Our target was a fumarate and nitrate reduction regulatory protein from Hyphomicrobiales, possibly just one domain of it, and our binder was a nanobody.

Target: MLGTRSVIERLAQFLLNIGELYGDADGERIVVRRTITHGQIASMVGATRQWVTMKLDGFRKSGIISVTRQAIVIEKPDLLQTIVGREFDG

Starting nanobody: EVQLVESGGGLVQAGGSLRLFCAASGFTLSGSYVAWLRQAPGKRREWVALISGTDYTLYADSVKDRFTISRDNAKNTVSLQMNSLKPEDTAIYFCARSLGRRRLLWGQGTQVTVSS

Modelled complex:
Amino acid sequence: MLGTRSVIERLAQFLLNIGELYGDADGERIVVRRTITHGQIASMVGATRQWVTMKLDGFRKSGIISVTRQAIVIEKPDLLQTIVGREFDG
Amino acid sequence: EVQLVESGGGLVQAGGSLRLFCAASGFTLSGSYVAWLRQAPGKRREWVALISGTDYTLYADSVKDRFTISRDNAKNTVSLQMNSLKPEDTAIYFCARSLGRRRLLWGQGTQVTVSS
Repeated sequence: MLGTRSVIERLAQFLLNIGELYGDADGERIVVRRTITHGQIASMVGATRQWVTMKLDGFRKSGIISVTRQAIVIEKPDLLQTIVGREFDG
Repeated sequence: EVQLVESGGGLVQAGGSLRLFCAASGFTLSGSYVAWLRQAPGKRREWVALISGTDYTLYADSVKDRFTISRDNAKNTVSLQMNSLKPEDTAIYFCARSLGRRRLLWGQGTQVTVSS
């Protein structure tokens, strides 16, 4: 039932979901200490590994996430929520 | 009082161009992440573009190479240049700025209508 969302929206939602399930808050950022491969992410969001690699690189270069060998850090969860397109109508 | 106000929307024929503006009052946009989103009738709001605090830009695939987001610190605005417009681009366009702590400041939106 989720096939109408773009790859970048699904990827952003996936990151928020693992942040909620596995993340530790560190100020405004969320530290997810899991080794999740780009292939595993691609399978979860319905994209190719190459597309996931490219989109995650964009998130990293914009400062929305950072990546270490041990963790994905969601630096700006609000911006991921914005990319998902959640309702924030005031 | 802080607010964002969008402007520049209108009716344009397919293939045309529009430039939208997001103006901030009560705070500065310099160094801020600012996003554009849009909502077409009967559809959910979708993300269009983002400019980071260091002016790195990201675009949705559907608008890449047609839309350009940019910042003008002297005027305290962020703009969205929209070229090669298609009827599918018809929507209300909103700008948003993160306030931190999972809060977003939104504008009221500006209508863009692209006729075929």

Residues are numbered sequentially along each chain, without an antibody numbering scheme. Every structure and outcome here was computed, and none was confirmed by experiment.

The nanobody began with both loops and framework against the target. Its CDR2 residues Leu50, Ser52, Tyr56 and Leu58 covered the target's helix from Gly58 to Ser62, along with nearby Leu79. From CDR1, Tyr33 hydrogen-bonded to the backbone of target Ser62 and leaned on Lys76 and Leu79. In CDR3, Ser98 hydrogen-bonded to target Asp78, and Leu104 met target Phe88.

On the framework, Leu37 and Trp47 rested against the target's Thr82, Ile8 and Ile83. Binder Asp61 formed a salt bridge with target Lys55, and binder Arg44 formed another with target Glu9 while lying close to the like-charged Arg5. Each round edited the best design so far, which we will call the working design.

## Round 1: positions 30 and 101

We began with S30R in CDR1 and R101Y in CDR3, and predicted affinity fell sharply. Ser30 had made no steady target contact, and Arg101 had only grazed the target's Glu28 and Asp78. Losing a positive charge near those acids may have mattered, but the variant had no reliable pose, and the edits could not be separated.

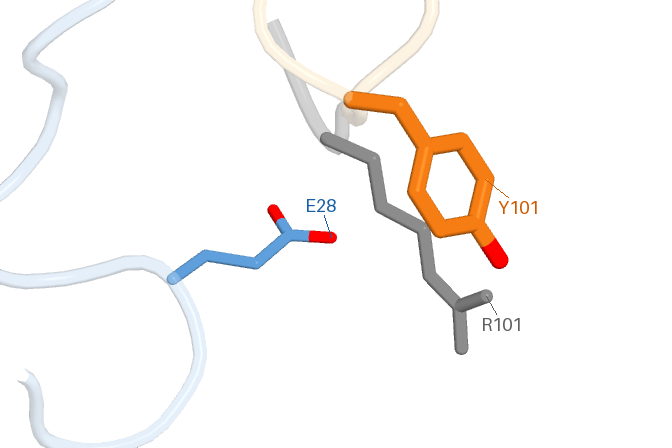
R101Y beside target Glu28, with the old side chain in gray, the new one in orange and the target in blue. The close-ups each come from a single predicted structure, whose polar contacts are dashed; the text counts only contacts that most of the models share.

## Round 2: positions 33, 98 and 102

With Y33W, S98D and R102Y, the modelled interaction got weaker. Trp33 kept target Leu79 but lost the tyrosine's hydrogen bond to Ser62 and its contact with Lys76. Asp98 gained a salt bridge to target Lys76, yet put a negative charge beside Asp78, formerly a hydrogen-bond partner. Tyr102 reached target Pro77. The lost bonds and the repulsion plausibly outweighed the gains.

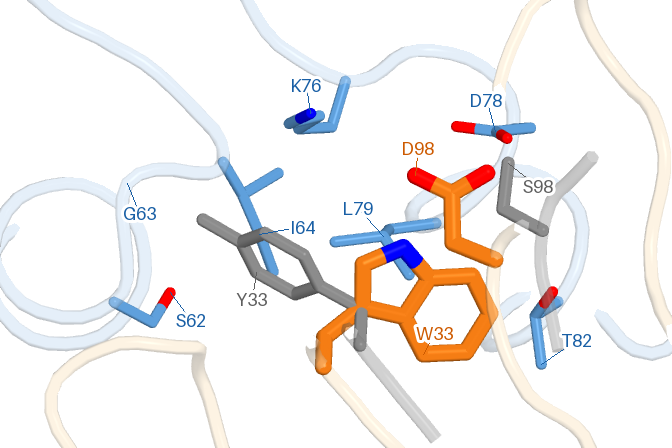
Y33W and S98D among target Ser62, Lys76, Asp78 and Leu79.

## Round 3: positions 50 and 58

The CDR2 edits L50P and L58I were predicted to be very harmful. Leu50 had touched target Leu79, and Leu58 had covered Gly58, Phe59 and Ser62. No dependable pose emerged. Proline can disrupt a strand, and isoleucine branches closer to the backbone than leucine, so either might have spoiled the fit.

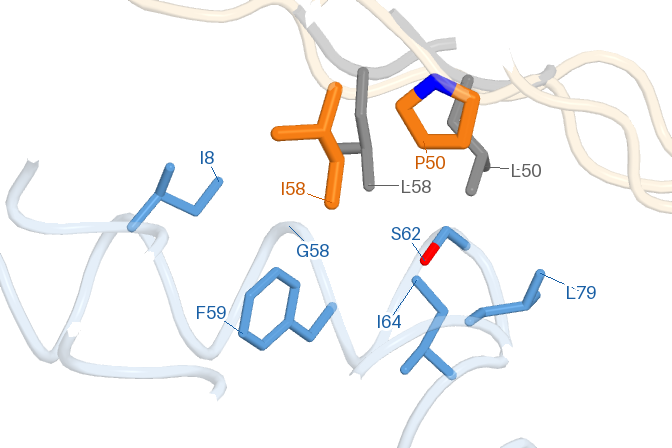
L50P and L58I, laid onto the earlier design's pose, near target Gly58, Phe59, Ser62 and Leu79.

## Round 4: position 100

G100Y, alone in CDR3, had a strongly negative predicted effect. The glycine had just brushed the target's Glu28 and Asp78, and with tyrosine the nanobody could not be placed with confidence. Perhaps the loop needed glycine's backbone freedom, or lacked room for a ring.

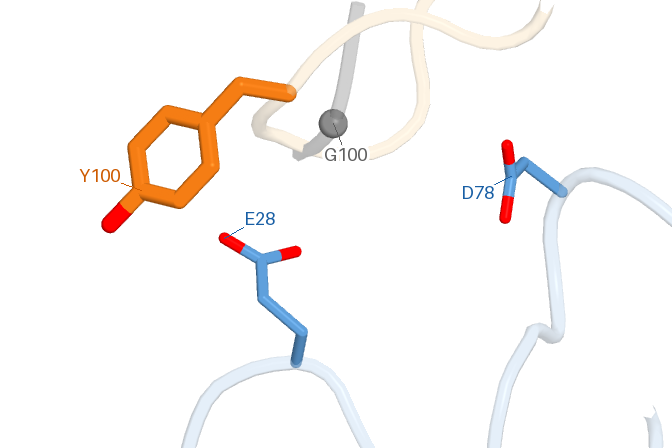
G100Y near target Glu28 and Asp78.

## Round 5: positions 53, 55 and 103

Next came G53E and D55G in CDR2, with R103K in CDR3, and predicted affinity dropped steeply. Neither CDR2 residue had held a steady contact, and Arg103 had only skimmed target Asp78. The new pose was uncertain, and the contacts did not explain the loss.

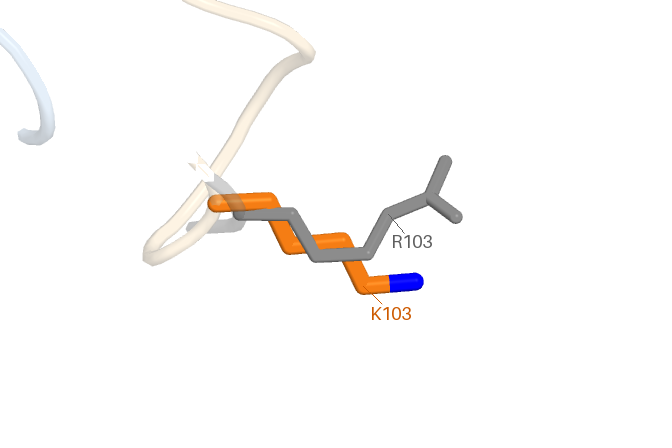
R103K, with no target residue close enough to be drawn.

## Round 6: position 33

Tried by itself, Y33W was predicted to be harmful. It left no trustworthy pose. Tryptophan is bulkier than tyrosine and lacks its hydroxyl, so it probably could not reproduce the bond to the target's Ser62 backbone while fitting against Lys76 and Leu79. This edit could therefore have contributed to the loss in round 2.

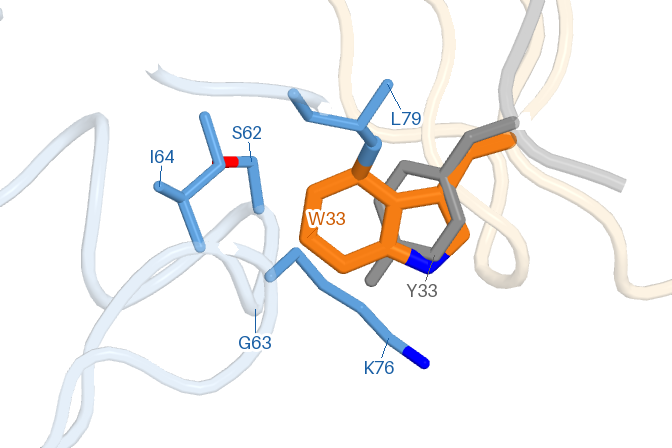
Y33W near target Ser62, Lys76 and Leu79.

## Round 7: position 104

The CDR3 edit L104F made the modelled interaction stronger. Leucine had rested on target Phe88, and phenylalanine kept that contact while extending to Asp78. Elsewhere, binder Trp47 picked up target Thr82 and binder Arg101 met target Glu28, while binder Arg44 stopped pressing against target Arg5. The broader ring seemed to fill this edge of the interface better, and Phe104 entered the working design.

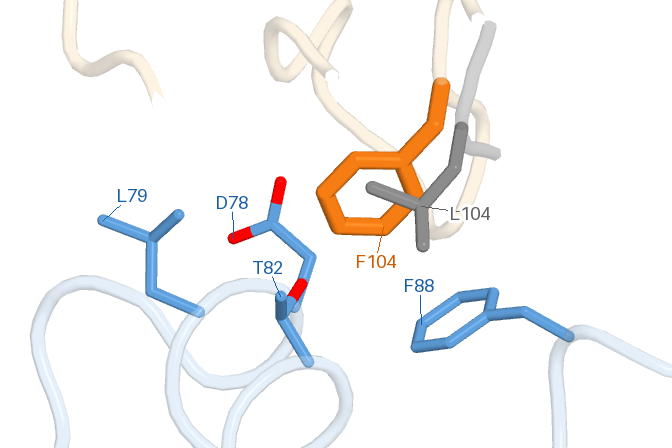
L104F among target Asp78, Leu79, Thr82 and Phe88.

## Round 8: positions 52, 59 and 102

When S52Q, Y59W and R102Y went in together, predicted affinity fell a long way. Ser52 had sat against target Ser62, whereas Tyr59 had merely brushed target Lys55, and Arg102 the target's Asp78 and Gln81. A longer residue at 52 might have crowded the helix, but without a credible pose that remained a guess.

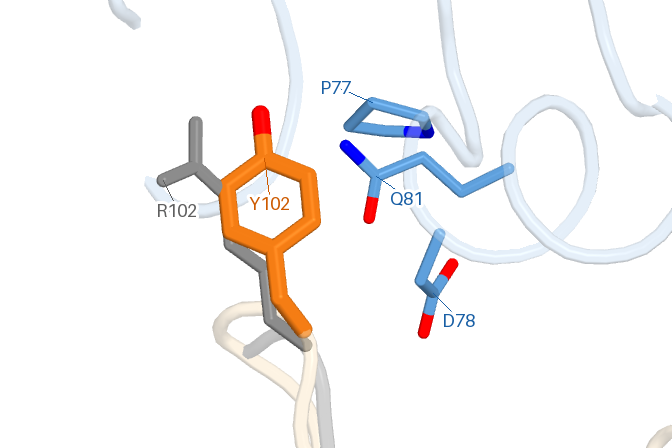
R102Y near target Pro77, Asp78 and Gln81.

## Round 9: positions 98 and 102

For S98H with R102Y, the predicted effect was positive. His98 kept a hydrogen bond to target Asp78 and added packing against Asp78 and Leu79. Where arginine had hardly touched, Tyr102 spread over the target's Pro77, Asp78, Gln81 and Phe88, and its backbone bonded to Asp78, as did that of binder Arg101.

Farther away, binder Asp61 gained target Ser6 and the Val7 backbone, although binder Leu50, Phe104 and Trp106 each lost some packing. A closer fit around Asp78 was the likely benefit, and both edits joined the working design.

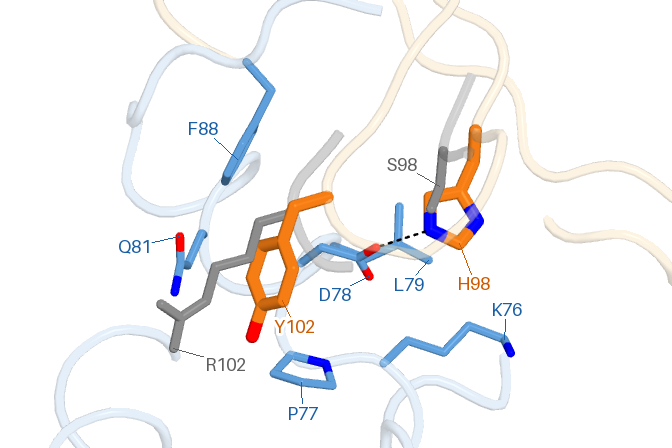
S98H and R102Y around target Pro77, Asp78, Leu79, Gln81 and Phe88.

## Round 10: position 98

H98N weakened the modelled interaction. Asparagine retained the hydrogen bond to target Asp78 and the contact with Leu79, but no longer packed against Asp78. Binder Asp61 also lost target Ser6 and Val7. Despite some regained packing by binder Phe104 and Trp106, the smaller side chain apparently served less well in this version of the loop.

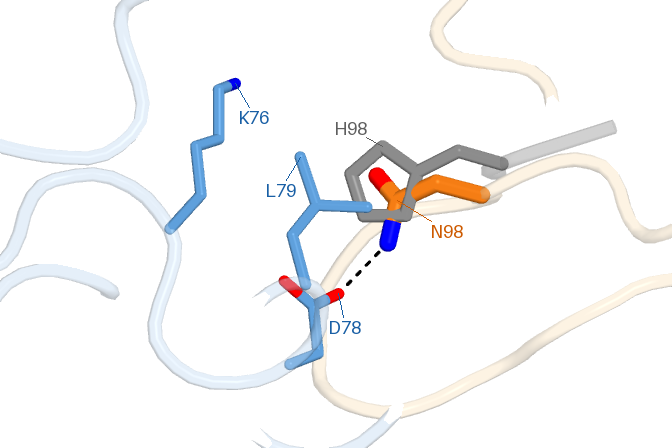
H98N beside target Lys76, Asp78 and Leu79.

## Round 11: positions 57, 98 and 101

The combination of T57P, H98N and R101G raised predicted affinity. Asn98 now hydrogen-bonded to both Lys76 and Asp78 on the target. Gly101 gave up arginine's salt bridge to target Glu28, but bonded through its backbone to Glu28 as well as Asp78. Position 57, in CDR2, made no steady contact before or after. Binder Leu50 gained target Ile83, and Phe104 lost target Phe88.

Since H98N alone had been unfavorable, its companions evidently mattered. Glycine may have let CDR3 settle differently, or proline may have stiffened CDR2. All three edits were carried into the working design.

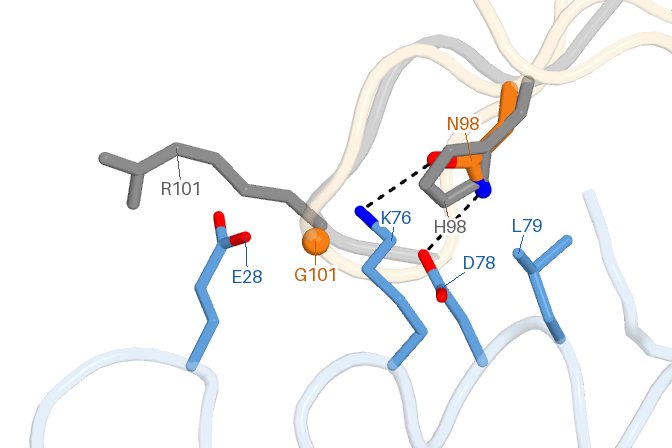
H98N and R101G near target Glu28, Lys76, Asp78 and Leu79.

## Round 12: positions 33, 52 and 103

Y33H, S52T and R103W were together predicted to be highly harmful. His33 kept target Lys76 and Leu79 but lost Ser62, hydrogen bond included. Thr52 made only glancing contact where serine had packed on target Ser62, and Trp103 found no steady partner. The pose shifted, taking binder Tyr56 and Leu58 off target Gly58 and bringing binder Lys64 near the like-charged target Lys55. A loosened hold on that helix was a plausible cause.

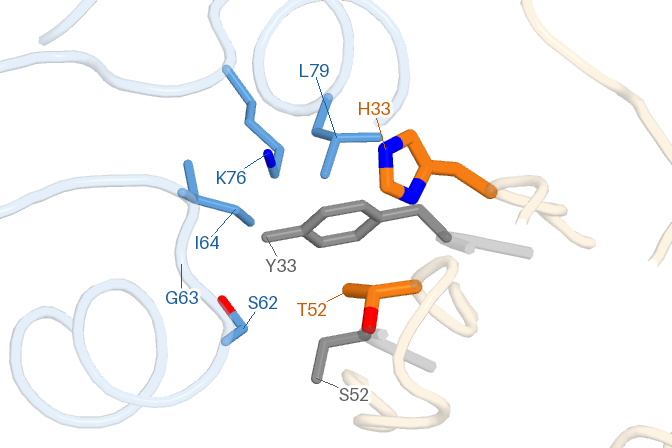
Y33H and S52T near target Ser62, Lys76 and Leu79.

## Round 13: positions 102 and 104

Restoring two starting residues with Y102R and F104L lowered predicted affinity. Arg102 lost the tyrosine's packing on target Pro77, Asp78 and Gln81, along with the backbone bond to Asp78. Phe104 had by now been resting on target Leu79, whereas leucine only grazed Thr82. Binder Asp61 also let go of target Ser6 and Val7, suggesting that the rings helped seat more than their own loop.

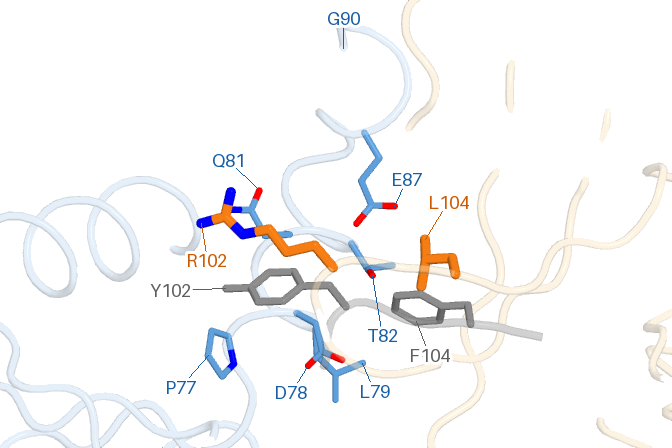
Y102R and F104L near target Pro77, Asp78, Leu79, Gln81 and Thr82.

## Round 14: position 30

On its own, S30R was predicted to be harmless, with about the same result as the working design, and it was not adopted. Neither serine nor arginine made steady target contact. That pointed toward R101Y as the trouble in round 1, although the surrounding design had since changed.

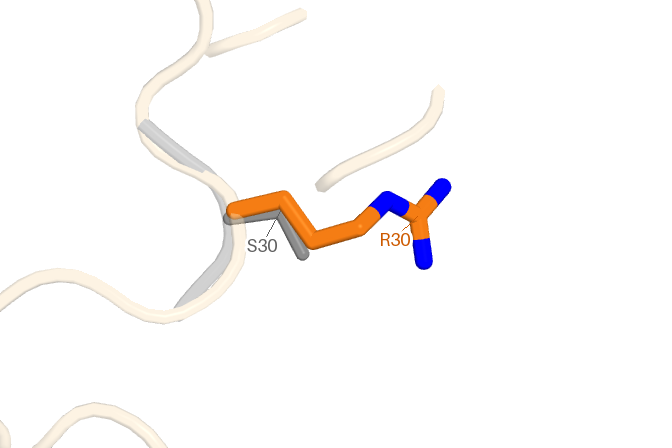
S30R, with no target residue near enough to be shown.

## Round 15: positions 56, 102 and 104

Under Y56L, Y102V and F104L, the modelled interaction became much weaker. Tyr56 had covered the target's Gly58, Lys61 and Ser62, while the two CDR3 rings had covered Pro77 through Leu79 and Gln81. The pose could no longer be established. Smaller aliphatic side chains probably left both patches poorly filled.

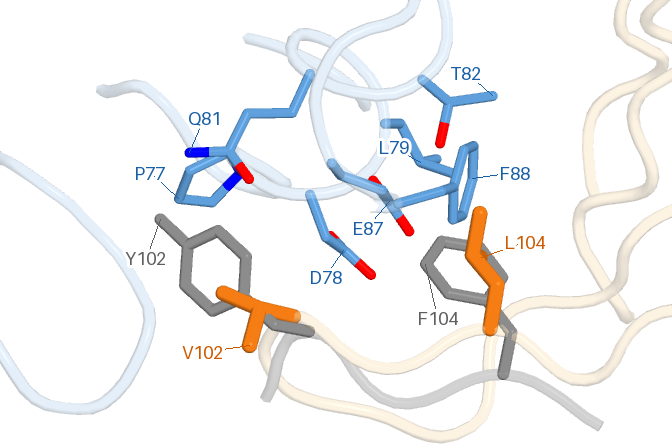
Y102V and F104L near target Pro77, Asp78, Leu79 and Gln81.

## Round 16: positions 102, 103 and 104

The predicted effect of Y102F, R103P and F104V was strongly negative. Phe102 scarcely reached target Asp78, and neither Pro103 nor Val104 held a steady contact. Binder Leu50 lost target Ile83, and binder Asp61 lost target Ser6 and Val7. Keeping a ring at 102 was not enough here, but with a proline possibly bending the loop next door, the missing hydroxyl could not be singled out.

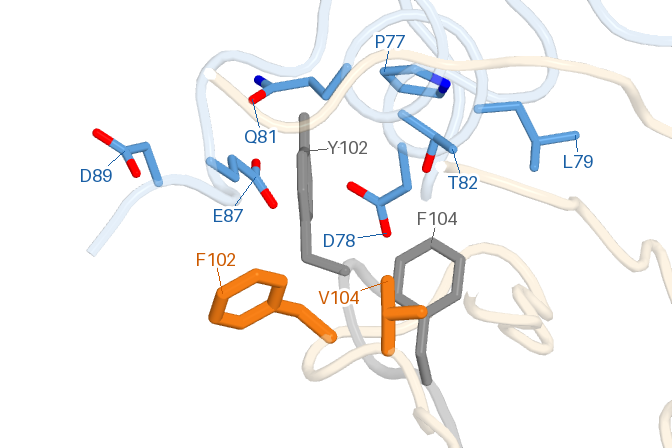
Y102F and F104V near target Pro77, Asp78, Leu79 and Thr82.

## Round 17: positions 98 and 100

Predicted affinity fell heavily with N98S and G100E. Ser98 lost asparagine's hydrogen bonds to target Lys76 and Asp78, and the backbone bond from binder Tyr102 to Asp78 disappeared too. Glu100 only brushed target Glu28. It brought a negative charge to an acidic patch and, like tyrosine in round 4, replaced a glycine the loop may have needed.

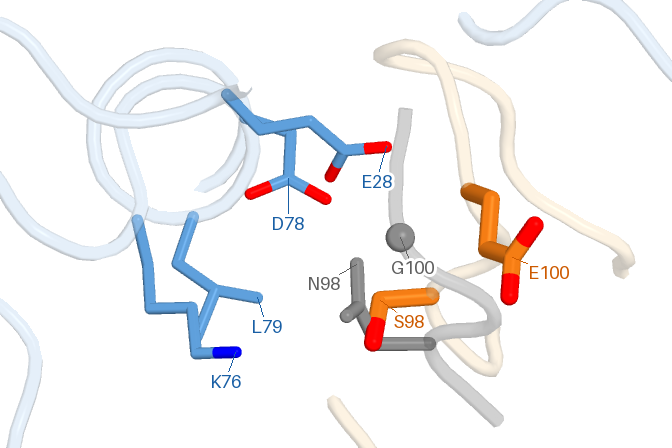
N98S and G100E near target Glu28, Lys76, Asp78 and Leu79.

## Round 18: position 58

The single edit L58D was predicted to be severely harmful. Leucine had lain across the target's Gly58, Phe59 and Ser62, and the aspartate variant had no convincing pose. Burying a charge against this largely nonpolar surface would be costly, which probably accounted for the result.

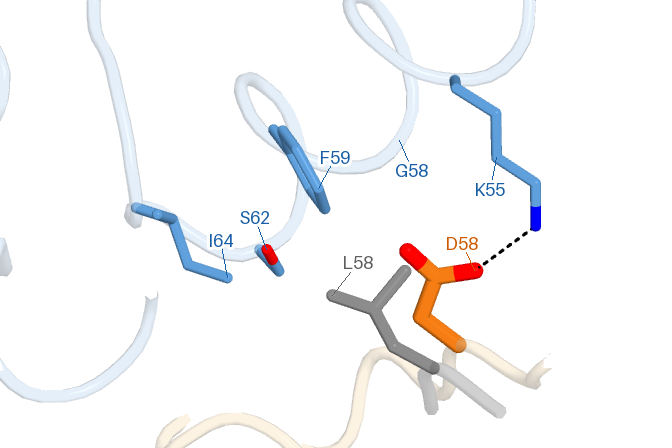
L58D near target Gly58, Phe59 and Ser62.

## Round 19: position 104

F104L, tested alone, had a negative predicted effect. Leucine gave up the ring's contact with target Leu79 and barely reached Thr82. Once again binder Leu50 lost target Ile83, and binder Asp61 lost target Ser6 and Val7. This supported round 7, and meant that F104L could explain at least part of the loss in round 13.

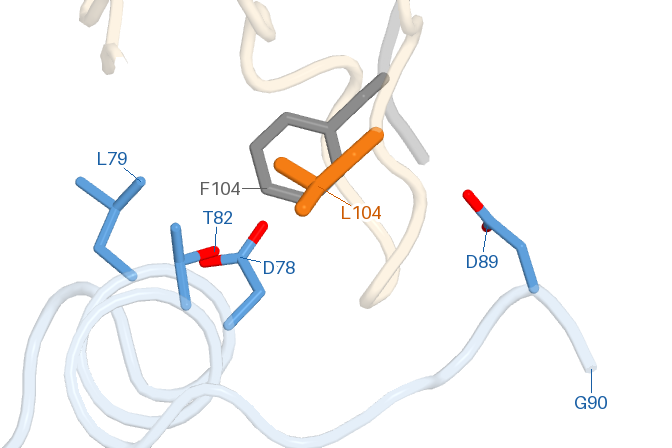
F104L near target Asp78, Leu79 and Thr82.

## What the predictions favored

The best design was the one from round 11, carrying T57P, S98N, R101G, R102Y and L104F relative to the start. Its interface was modelled with confidence, and its predicted affinity was far higher than the starting nanobody's.

Final nanobody: EVQLVESGGGLVQAGGSLRLFCAASGFTLSGSYVAWLRQAPGKRREWVALISGTDYPLYADSVKDRFTISRDNAKNTVSLQMNSLKPEDTAIYFCARNLGGYRFLWGQGTQVTVSS

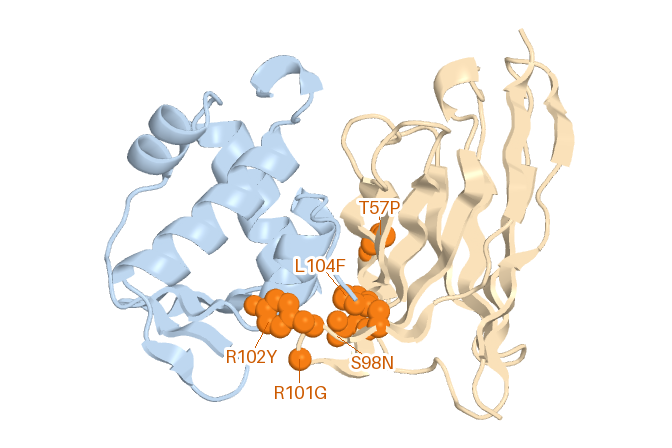
The final complex, with the target in pale blue, the binder in pale orange and side chains that differ from the start as orange spheres.

Around the target's Lys76, Asp78 and Leu79, the predictions favored a CDR3 combining hydrogen bonds with aromatic packing. Phenylalanine at binder position 104 had the clearest support, beating leucine in both directions. Tyrosine at 102 covered target Pro77, Asp78 and Gln81, though it was never tested alone. Position 98 suited a neutral hydrogen-bonding side chain: histidine, or asparagine when accompanied by Pro57 and Gly101. Glycine was preferred at 100.

Along the target's helix from Gly58 to Ser62, the predictions favored keeping binder Tyr33 for its hydrogen bond and Leu58 for nonpolar cover, with more tentative support for a small Ser52 and an aromatic Tyr56. Binder Leu37, Trp47 and Leu50 supplied hydrophobic packing around target Thr82 and Ile83, and binder Asp61 tied in target Ser6, Val7 and Lys55.

The predictions argued against tryptophan at binder position 33, a negative charge at 58, bulk at 100 and a smaller side chain at 104. Less certainly, because those edits came in groups, they also disfavored acidic residues facing the target's Glu28 and Asp78.